# Side-chain chemistry of a minibinder against a Nocardia RICIN domain

The target, a RICIN domain-containing protein from Nocardia, presents a loop-rich site where nonpolar side chains lie among charged residues and exposed backbone. A binder must cover the greasy surface without leaving the polar groups unpartnered. Nothing here has been assayed: all structures and effects on binding are computed.

Target sequence: MAELSEGVYRIVNVGTGHVLALDSADQVTVVGEASVEDGWQHWLLSSAPEFGGGIWYITNGRTGTRLGLGDGLVSEGVHVECSGTPMGWQISTDEVHPARYRIAVWPAAEFVLALPGHEIGTEQIGLTRYAATSDIQQWQFHRP

Starting 89-residue minibinder: NSKKSRYKLAILEDGKRTSYEKEGDIVRLKYEDEEEVIEATLNMDSEDDKMLAAYLAMEGFREGGKKEIIKALKDPEKRKELVEELKRR

The two are predicted to dock like this:
Amino acid sequence: MAELSEGVYRIVNVGTGHVLALDSADQVTVVGEASVEDGWQHWLLSSAPEFGGGIWYITNGRTGTRLGLGDGLVSEGVHVECSGTPMGWQISTDEVHPARYRIAVWPAAEFVLALPGHEIGTEQIGLTRYAATSDIQQWQFHRP
Amino acid sequence: NSKKSRYKLAILEDGKRTSYEKEGDIVRLKYEDEEEVIEATLNMDSEDDKMLAAYLAMEGFREGGKKEIIKALKDPEKRKELVEELKRR
């Protein structure tokens, strides 16, 4: 899988097996969940050419809202959400496992999507600094 | 309205602030630490400037990289040299 194409995906966290989902209760919070067949776990990737190649908008299939940051602050541990101004996401392959991807904040590519709290029962998706061996910041894109 | 949409991002790290504001095709970069404030502008309608934005995103990992790159983008001659170097890669 050298390149992603536009379309709808389930986005699976390599480290946990959980999929990216929008919390149906508040329709804002982004979490990792066990896989189920519903639109809260479906994400439309669409090209964001105004940022350059390899940059995407990521849109929830149930609500049509885009993955982003609430106030635009980027730091370790900041949670992502589907609200506010849409963000561009840089999606690139892992250097060792070309079927695995990282999803980075453009243009601050050292910050990537992860599920850092899964081991302590926290399923909220947030930003962590890039770490080459970290499976919780690696993702696979599956067609539903 | 999407051409007028505003994209704002700020990275806070060890007393240093890098901010990024896109309005239409214009991207305003600002780097601020205890010593100085450095500002530069990119026009995303330019393929050279798109390449520079990608470079900043890719090289911003290294210590001092954001400051160094934004400073170079402010200087027209250093900016031109960087574009020429990137095209050779």

Each step mutates the running best, initially the starting design. Mutations always refer to the binder.

## Strand 4 and the end of helix 1

As long as E36D is included, the binder is predicted to track the running best closely. Neither acid makes a lasting target contact from this strand 4 position, and Glu36 stays.

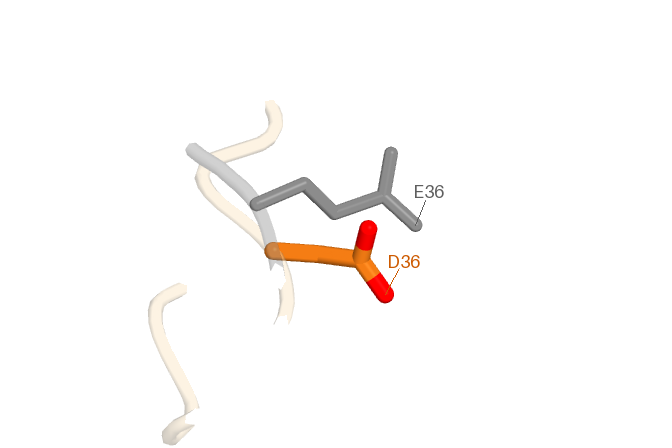
E36D, with no target residue near enough to draw; close-ups show the old side chain in gray, the new in orange and target residues in blue. Throughout, dashed lines are the polar contacts of just the one model drawn; the discussion ignores those that don't recur across predictions.

With F61R installed, the design is expected to be a superior binder. In helix 1, Phe61 lies against target Glu110, whereas Arg61 meets both Ala109 and Glu110. A cation plausibly suits this acidic neighbour better than a phenyl ring, and a like-charge approach between binder Glu13 and target Glu110 also disappears. F61R is carried forward.

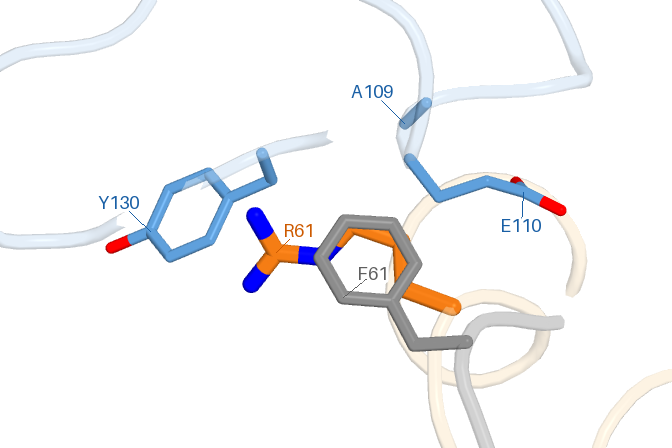
F61R beside target Ala109, Glu110 and Tyr130.

## Strand 1 and the adjoining sheet

Next to the running best, the Y7W/K8H/M44K variant is predicted to bind worse and is dropped. In strand 1, Trp7 still meets target Phe51 and Trp106, but exchanges Met87 for Pro107 and lacks the tyrosine's hydrogen bond to the Trp106 backbone. Binder position 8 remains peripheral, while loop residue 44 moves from target Phe51 to Glu50. The missing hydrogen bond may matter, but its effect is not isolated.

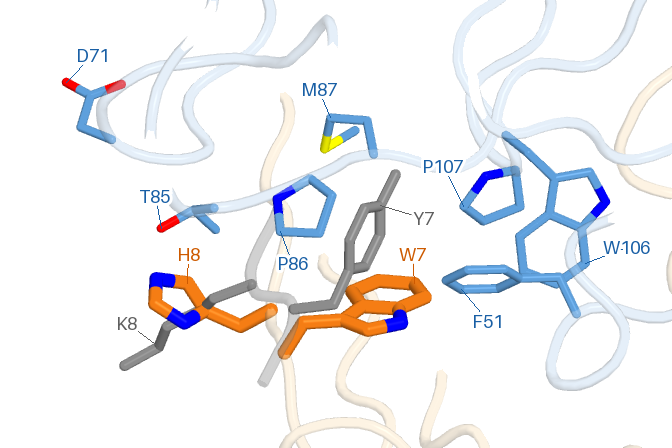
Y7W and K8H with target Phe51, Asp71, Met87, Trp106 and Pro107.

The Y7M/I11W/K66Y variant's predicted affinity sinks far below the running best. The mutations remove Tyr7's hydroxyl, enlarge a side chain fitted against target Val74, Ala108 and Phe111, and eliminate the salt bridge from helix 2 to target Glu110. The variant cannot be placed reliably on the target, so the cause is unresolved, and it is set aside.

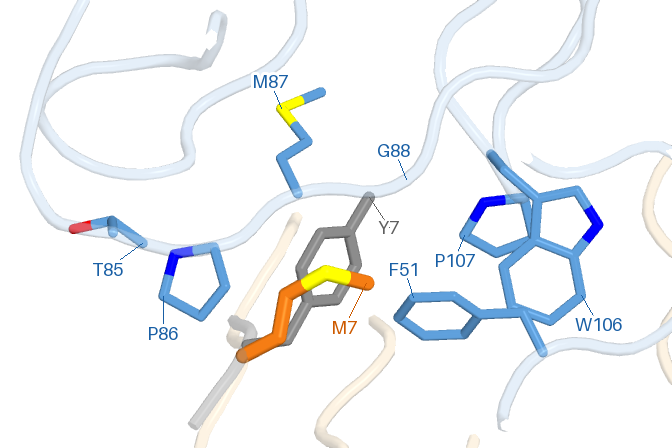
Y7M with target Phe51, Met87, Trp106 and Pro107.

With Y7A/I11M/K22I included, the binder is expected to underperform the running best by a wide margin. Ala7 only grazes target Thr85 and Pro86, giving up the tyrosine's packing and hydrogen bond. Met11 retains target Val74 and Phe111, and Ile22 in strand 2 retains target Phe51 but loses Glu50. Losing the ring is a plausible cause, though all three mutations may contribute. None is kept.

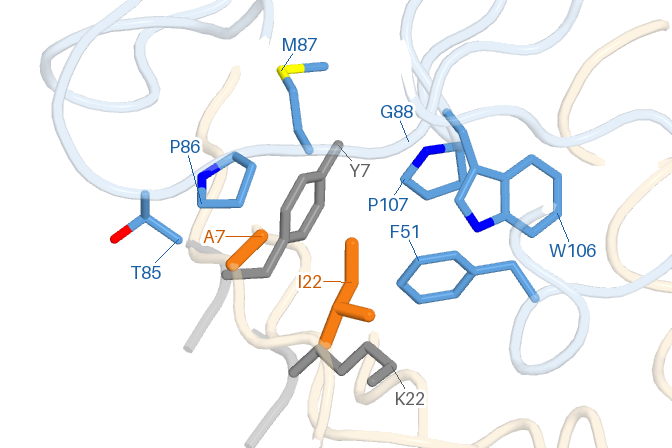
Y7A and K22I near target Phe51, Thr85, Pro86 and Trp106.

With I11V/V27Y/N43D installed, the design is modelled as a superior binder and becomes the running best. Val11 keeps target Val74 and Phe111 while releasing Ala108, and binder Leu12 gains a backbone hydrogen bond to target Val74. In strand 3, Val27 scarcely reaches target Trp106, whereas Tyr27 rests on target Pro107. Binder position 43 makes no steady contact either way. Better strand pairing and the added ring may both help.

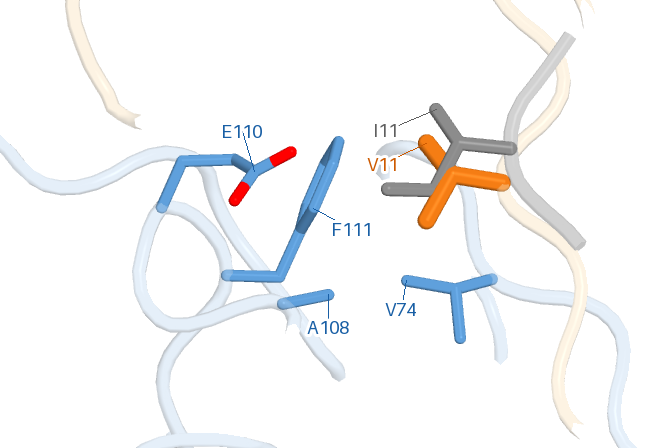
I11V among target Val74, Ala108, Glu110 and Phe111.

Next to the running best, L9N/Y20W/A53Y is predicted to bind far worse, with no dependable bound arrangement, and is discarded. Binder Leu9 had sat against target Gly72, Val74, Met87 and Val105, a largely nonpolar patch that probably suits an amide poorly. The larger rings at binder positions 20 and 53 could also crowd target Pro107 and Trp106, respectively.

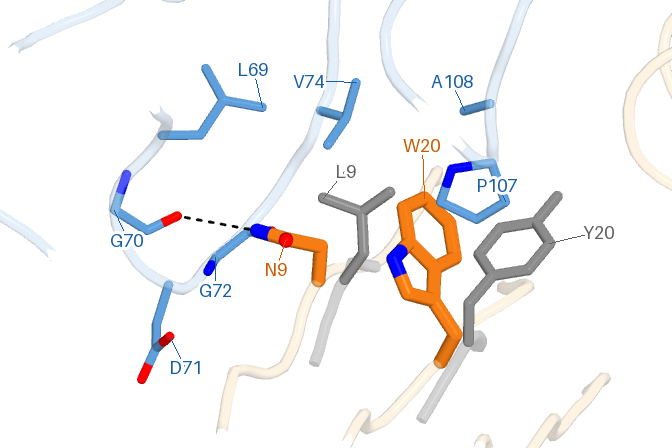
L9N and Y20W with target Leu69, Gly72, Val74 and Pro107.

## Around target Trp106 and Arg129

The A57L variant's computed affinity falls far below the running best, so Ala57 stays. This helix 1 alanine sits on target Pro107; leucine also touches Trp106 and Ala109. However, binder Ala53 loses target Trp106 and binder Arg61 loses target Tyr130, suggesting that the bulk unseats the helix.

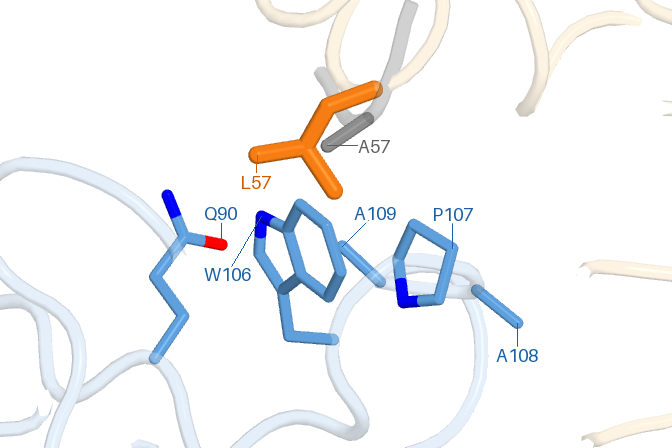
A57L facing target Trp106, Pro107 and Ala109.

As long as E13M is included, the binder is predicted to fall far short of the running best. Methionine cannot reproduce the salt bridge from Glu13, in strand 1, to target Arg129, and no trustworthy complex emerges. That charge pair probably anchors the strand, and Glu13 is retained.

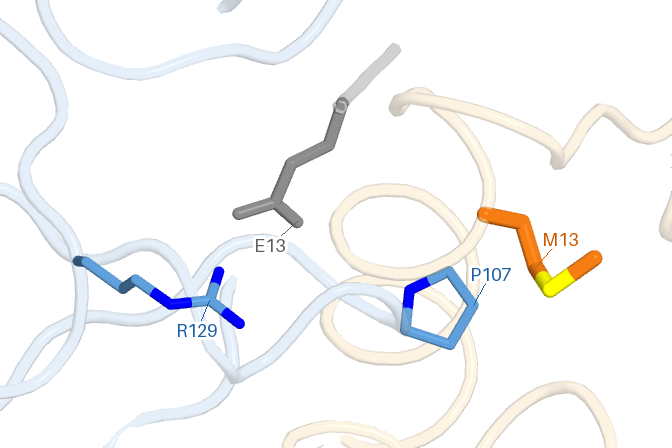
E13M laid onto the earlier design's pose, with target Pro107 and Arg129.

With A53M installed, the design is expected to be a far superior binder, and the mutation is carried forward. In helix 1, Ala53 touches only target Trp106, while Met53 spans Trp106 and Pro107. Binder Tyr27 now hydrogen-bonds to target Trp106, binder Ala57 forms a backbone hydrogen bond with target Ala109, and binder Glu13 meets target Phe111. The flexible methionine seems to fill spare room and let its neighbours settle.

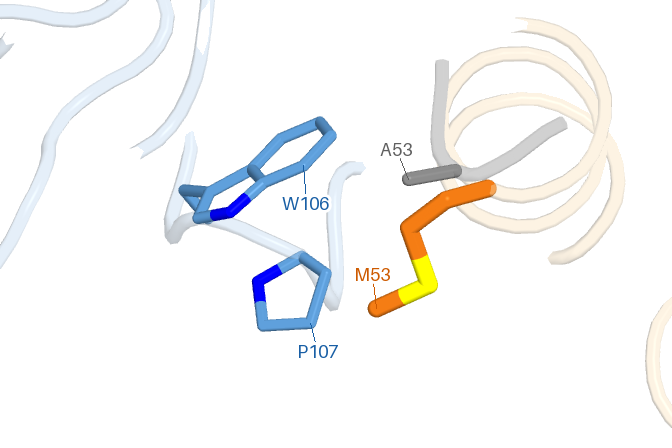
A53M beside target Trp106 and Pro107.

## The sheet edge and face

Next to the running best, the A10Q variant is predicted to bind about equally well and is not adopted. Both residues hydrogen-bond to target Gly72 and Val74 through the backbone, which probably explains why the side chain matters little. An added backbone hydrogen bond from binder Leu12 to target Ser75 brings no evident benefit.

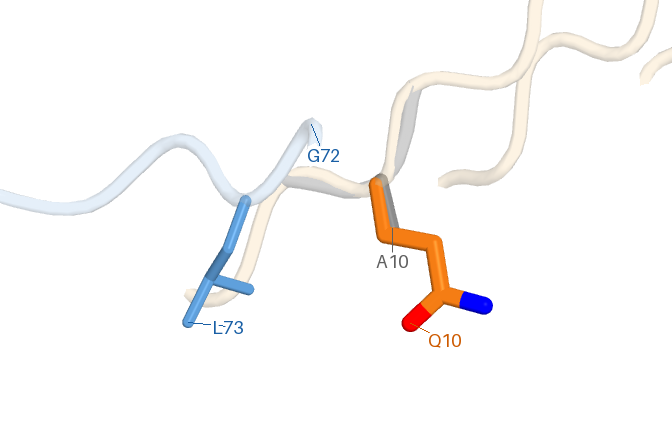
A10Q alongside target Gly72 and Leu73.

The Y27N variant's modelled affinity drops far below the running best, and Tyr27 remains. Asparagine can form hydrogen bonds but appears too short to reach target Trp106 as the tyrosine does, and it makes no stable contact. The effect spreads: binder Met53, Leu9 and Glu13 lose target Trp106, Val105 and Phe111, respectively.

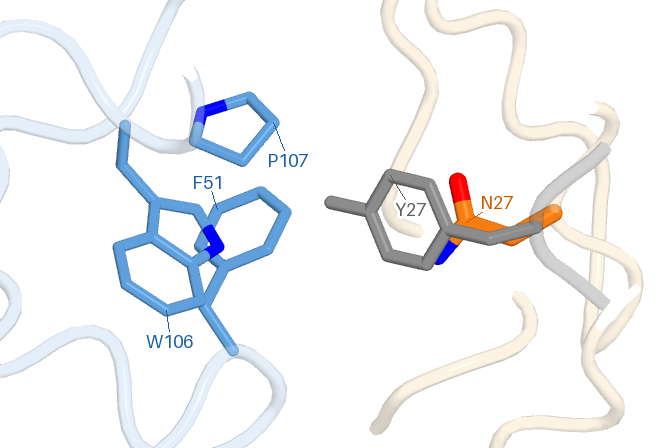
Y27N with target Phe51, Trp106 and Pro107.

With E13P included, the binder is expected to trail the running best badly, so the mutation is dropped. Pro13 merely brushes target Arg129, losing the salt bridge and the packing against Phe111. Binder Gly60 also loses its backbone hydrogen bond to that arginine. As with methionine, the missing charge is a likely cause, and proline may additionally distort the strand.

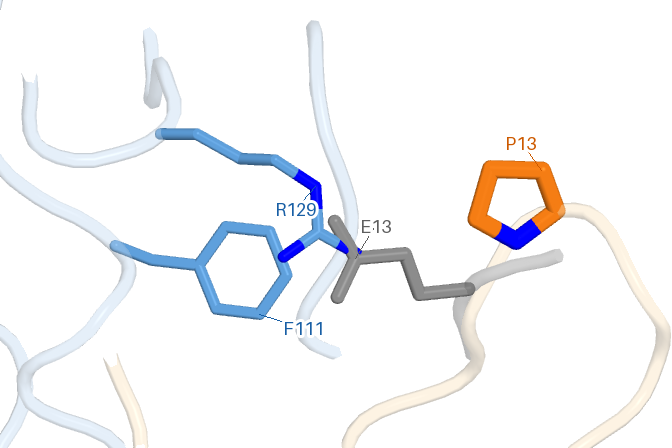
E13P near target Phe111 and Arg129.

With Y27F/M53S/M58F installed, the design is predicted to be an inferior binder and is not kept. Phe27 lies against target Trp106 and Pro107 but has no hydroxyl for hydrogen bonding. Ser53 gives up methionine's packing on the same pair, binder position 58 stays marginal near target Gln90, and binder Ala57 loses its backbone bond to target Ala109. A looser hold on this target loop plausibly explains the decline, without singling out one mutation.

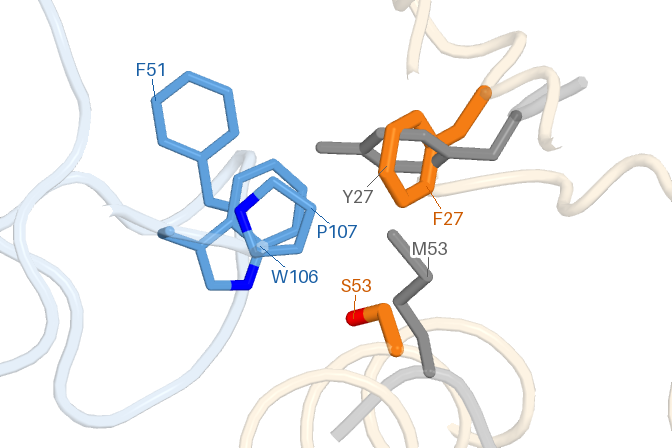
Y27F and M53S around target Phe51, Trp106 and Pro107.

## The ends of strand 1 and the tip of helix 1

Next to the running best, the S5G variant binds about equally well in the prediction. Neither residue engages the target steadily from this loop, and Ser5 stays.

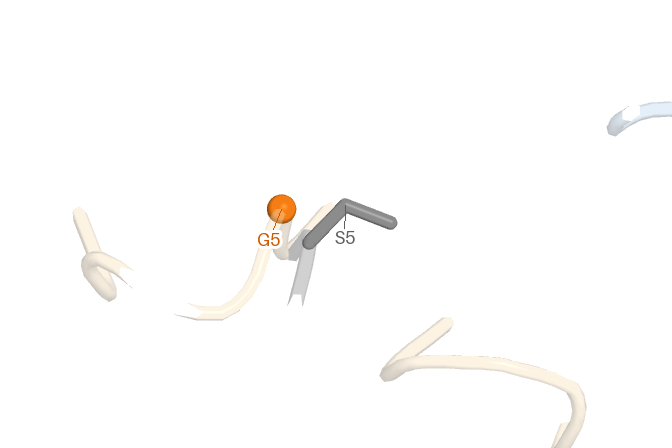
S5G, with no target residue close enough to draw.

The Y7R/G60W/R61L variant's predicted affinity sinks far below the running best, and it is discarded. Arg7 keeps target Phe51 but loses the hydrogen bond to Trp106. Trp60 takes over packing against target Ala109, Glu110 and Tyr130, while Leu61 disengages, forfeiting arginine's hydrogen bonds to target Ala109 and Arg129. Binder Tyr27 also loses its hydrogen bond. The new packing apparently cannot repay these polar losses.

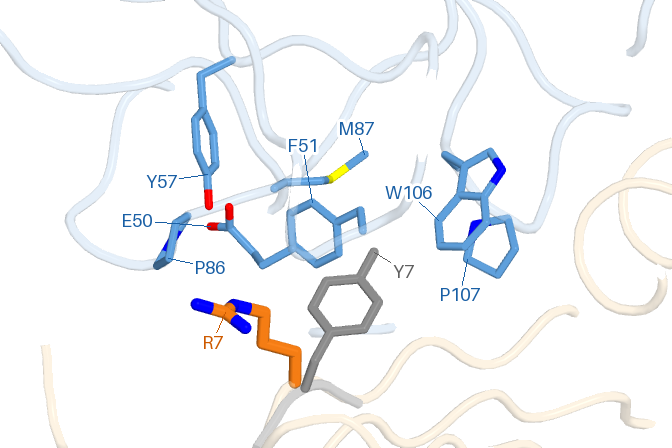
Y7R with target Glu50, Phe51, Met87 and Trp106.

As long as L12Y/E13D/G60A is included, the binder is expected to stay roughly level with the running best, which is retained. Tyr12 preserves the packing on target Leu73 and the backbone pairing with Val74, adding a backbone bond to Ser75. Asp13 still meets target Phe111 and bridges to Arg129, consistent with charge being the main requirement there. Ala60 trades a backbone bond to target Arg129 for contact with Glu110, and binder Ala57 loses its bond to target Ala109. Gains and losses may offset one another.

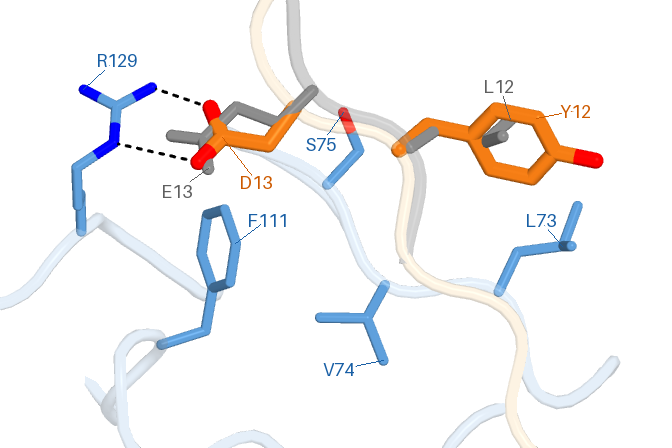
L12Y and E13D with target Leu73, Val74, Ser75, Phe111 and Arg129.

## The whole interface

The best design overall carries I11V/V27Y/N43D/A53M/F61R and is predicted to bind far better than the start.

Final sequence: NSKKSRYKLAVLEDGKRTSYEKEGDIYRLKYEDEEEVIEATLDMDSEDDKMLMAYLAMEGRREGGKKEIIKALKDPEKRKELVEELKRR

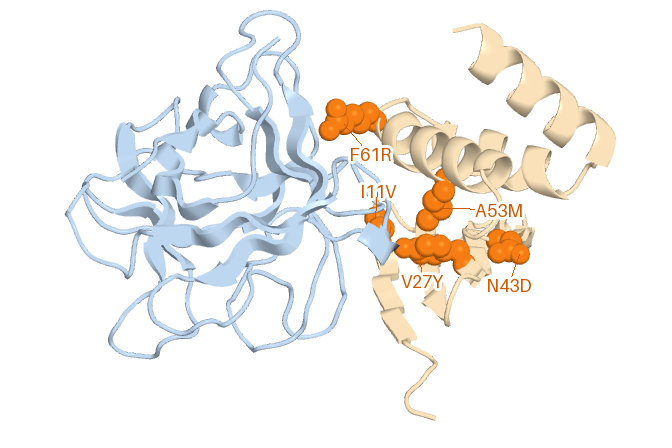
The final complex, with the target in pale blue, the binder in pale orange and side chains that differ from the start as orange spheres.

The predictions favor a binder strand whose backbone pairs with target Gly72 and Val74 through positions 10 and 12, where side chains have some latitude. Nonpolar Leu9 and Val11 on that strand cover target Val74, and an acid at position 13 meets target Arg129. Around target Trp106 and Pro107, the preferred binder residues are hydrogen-bonding tyrosines at 7 and 27, methionine at 53 and a small alanine at 57. Near target Glu110, they are Arg61 and Lys66. Support for positions 7, 9, 11 and 66 comes only from contacts and combined mutations.

The predictions disfavor removing the charge at binder position 13, shortening Tyr27 or adding bulk at 57, and every variant lacking Tyr7 fares worse. The conservative changes at positions 5 and 36, away from the target, offer no predicted gain.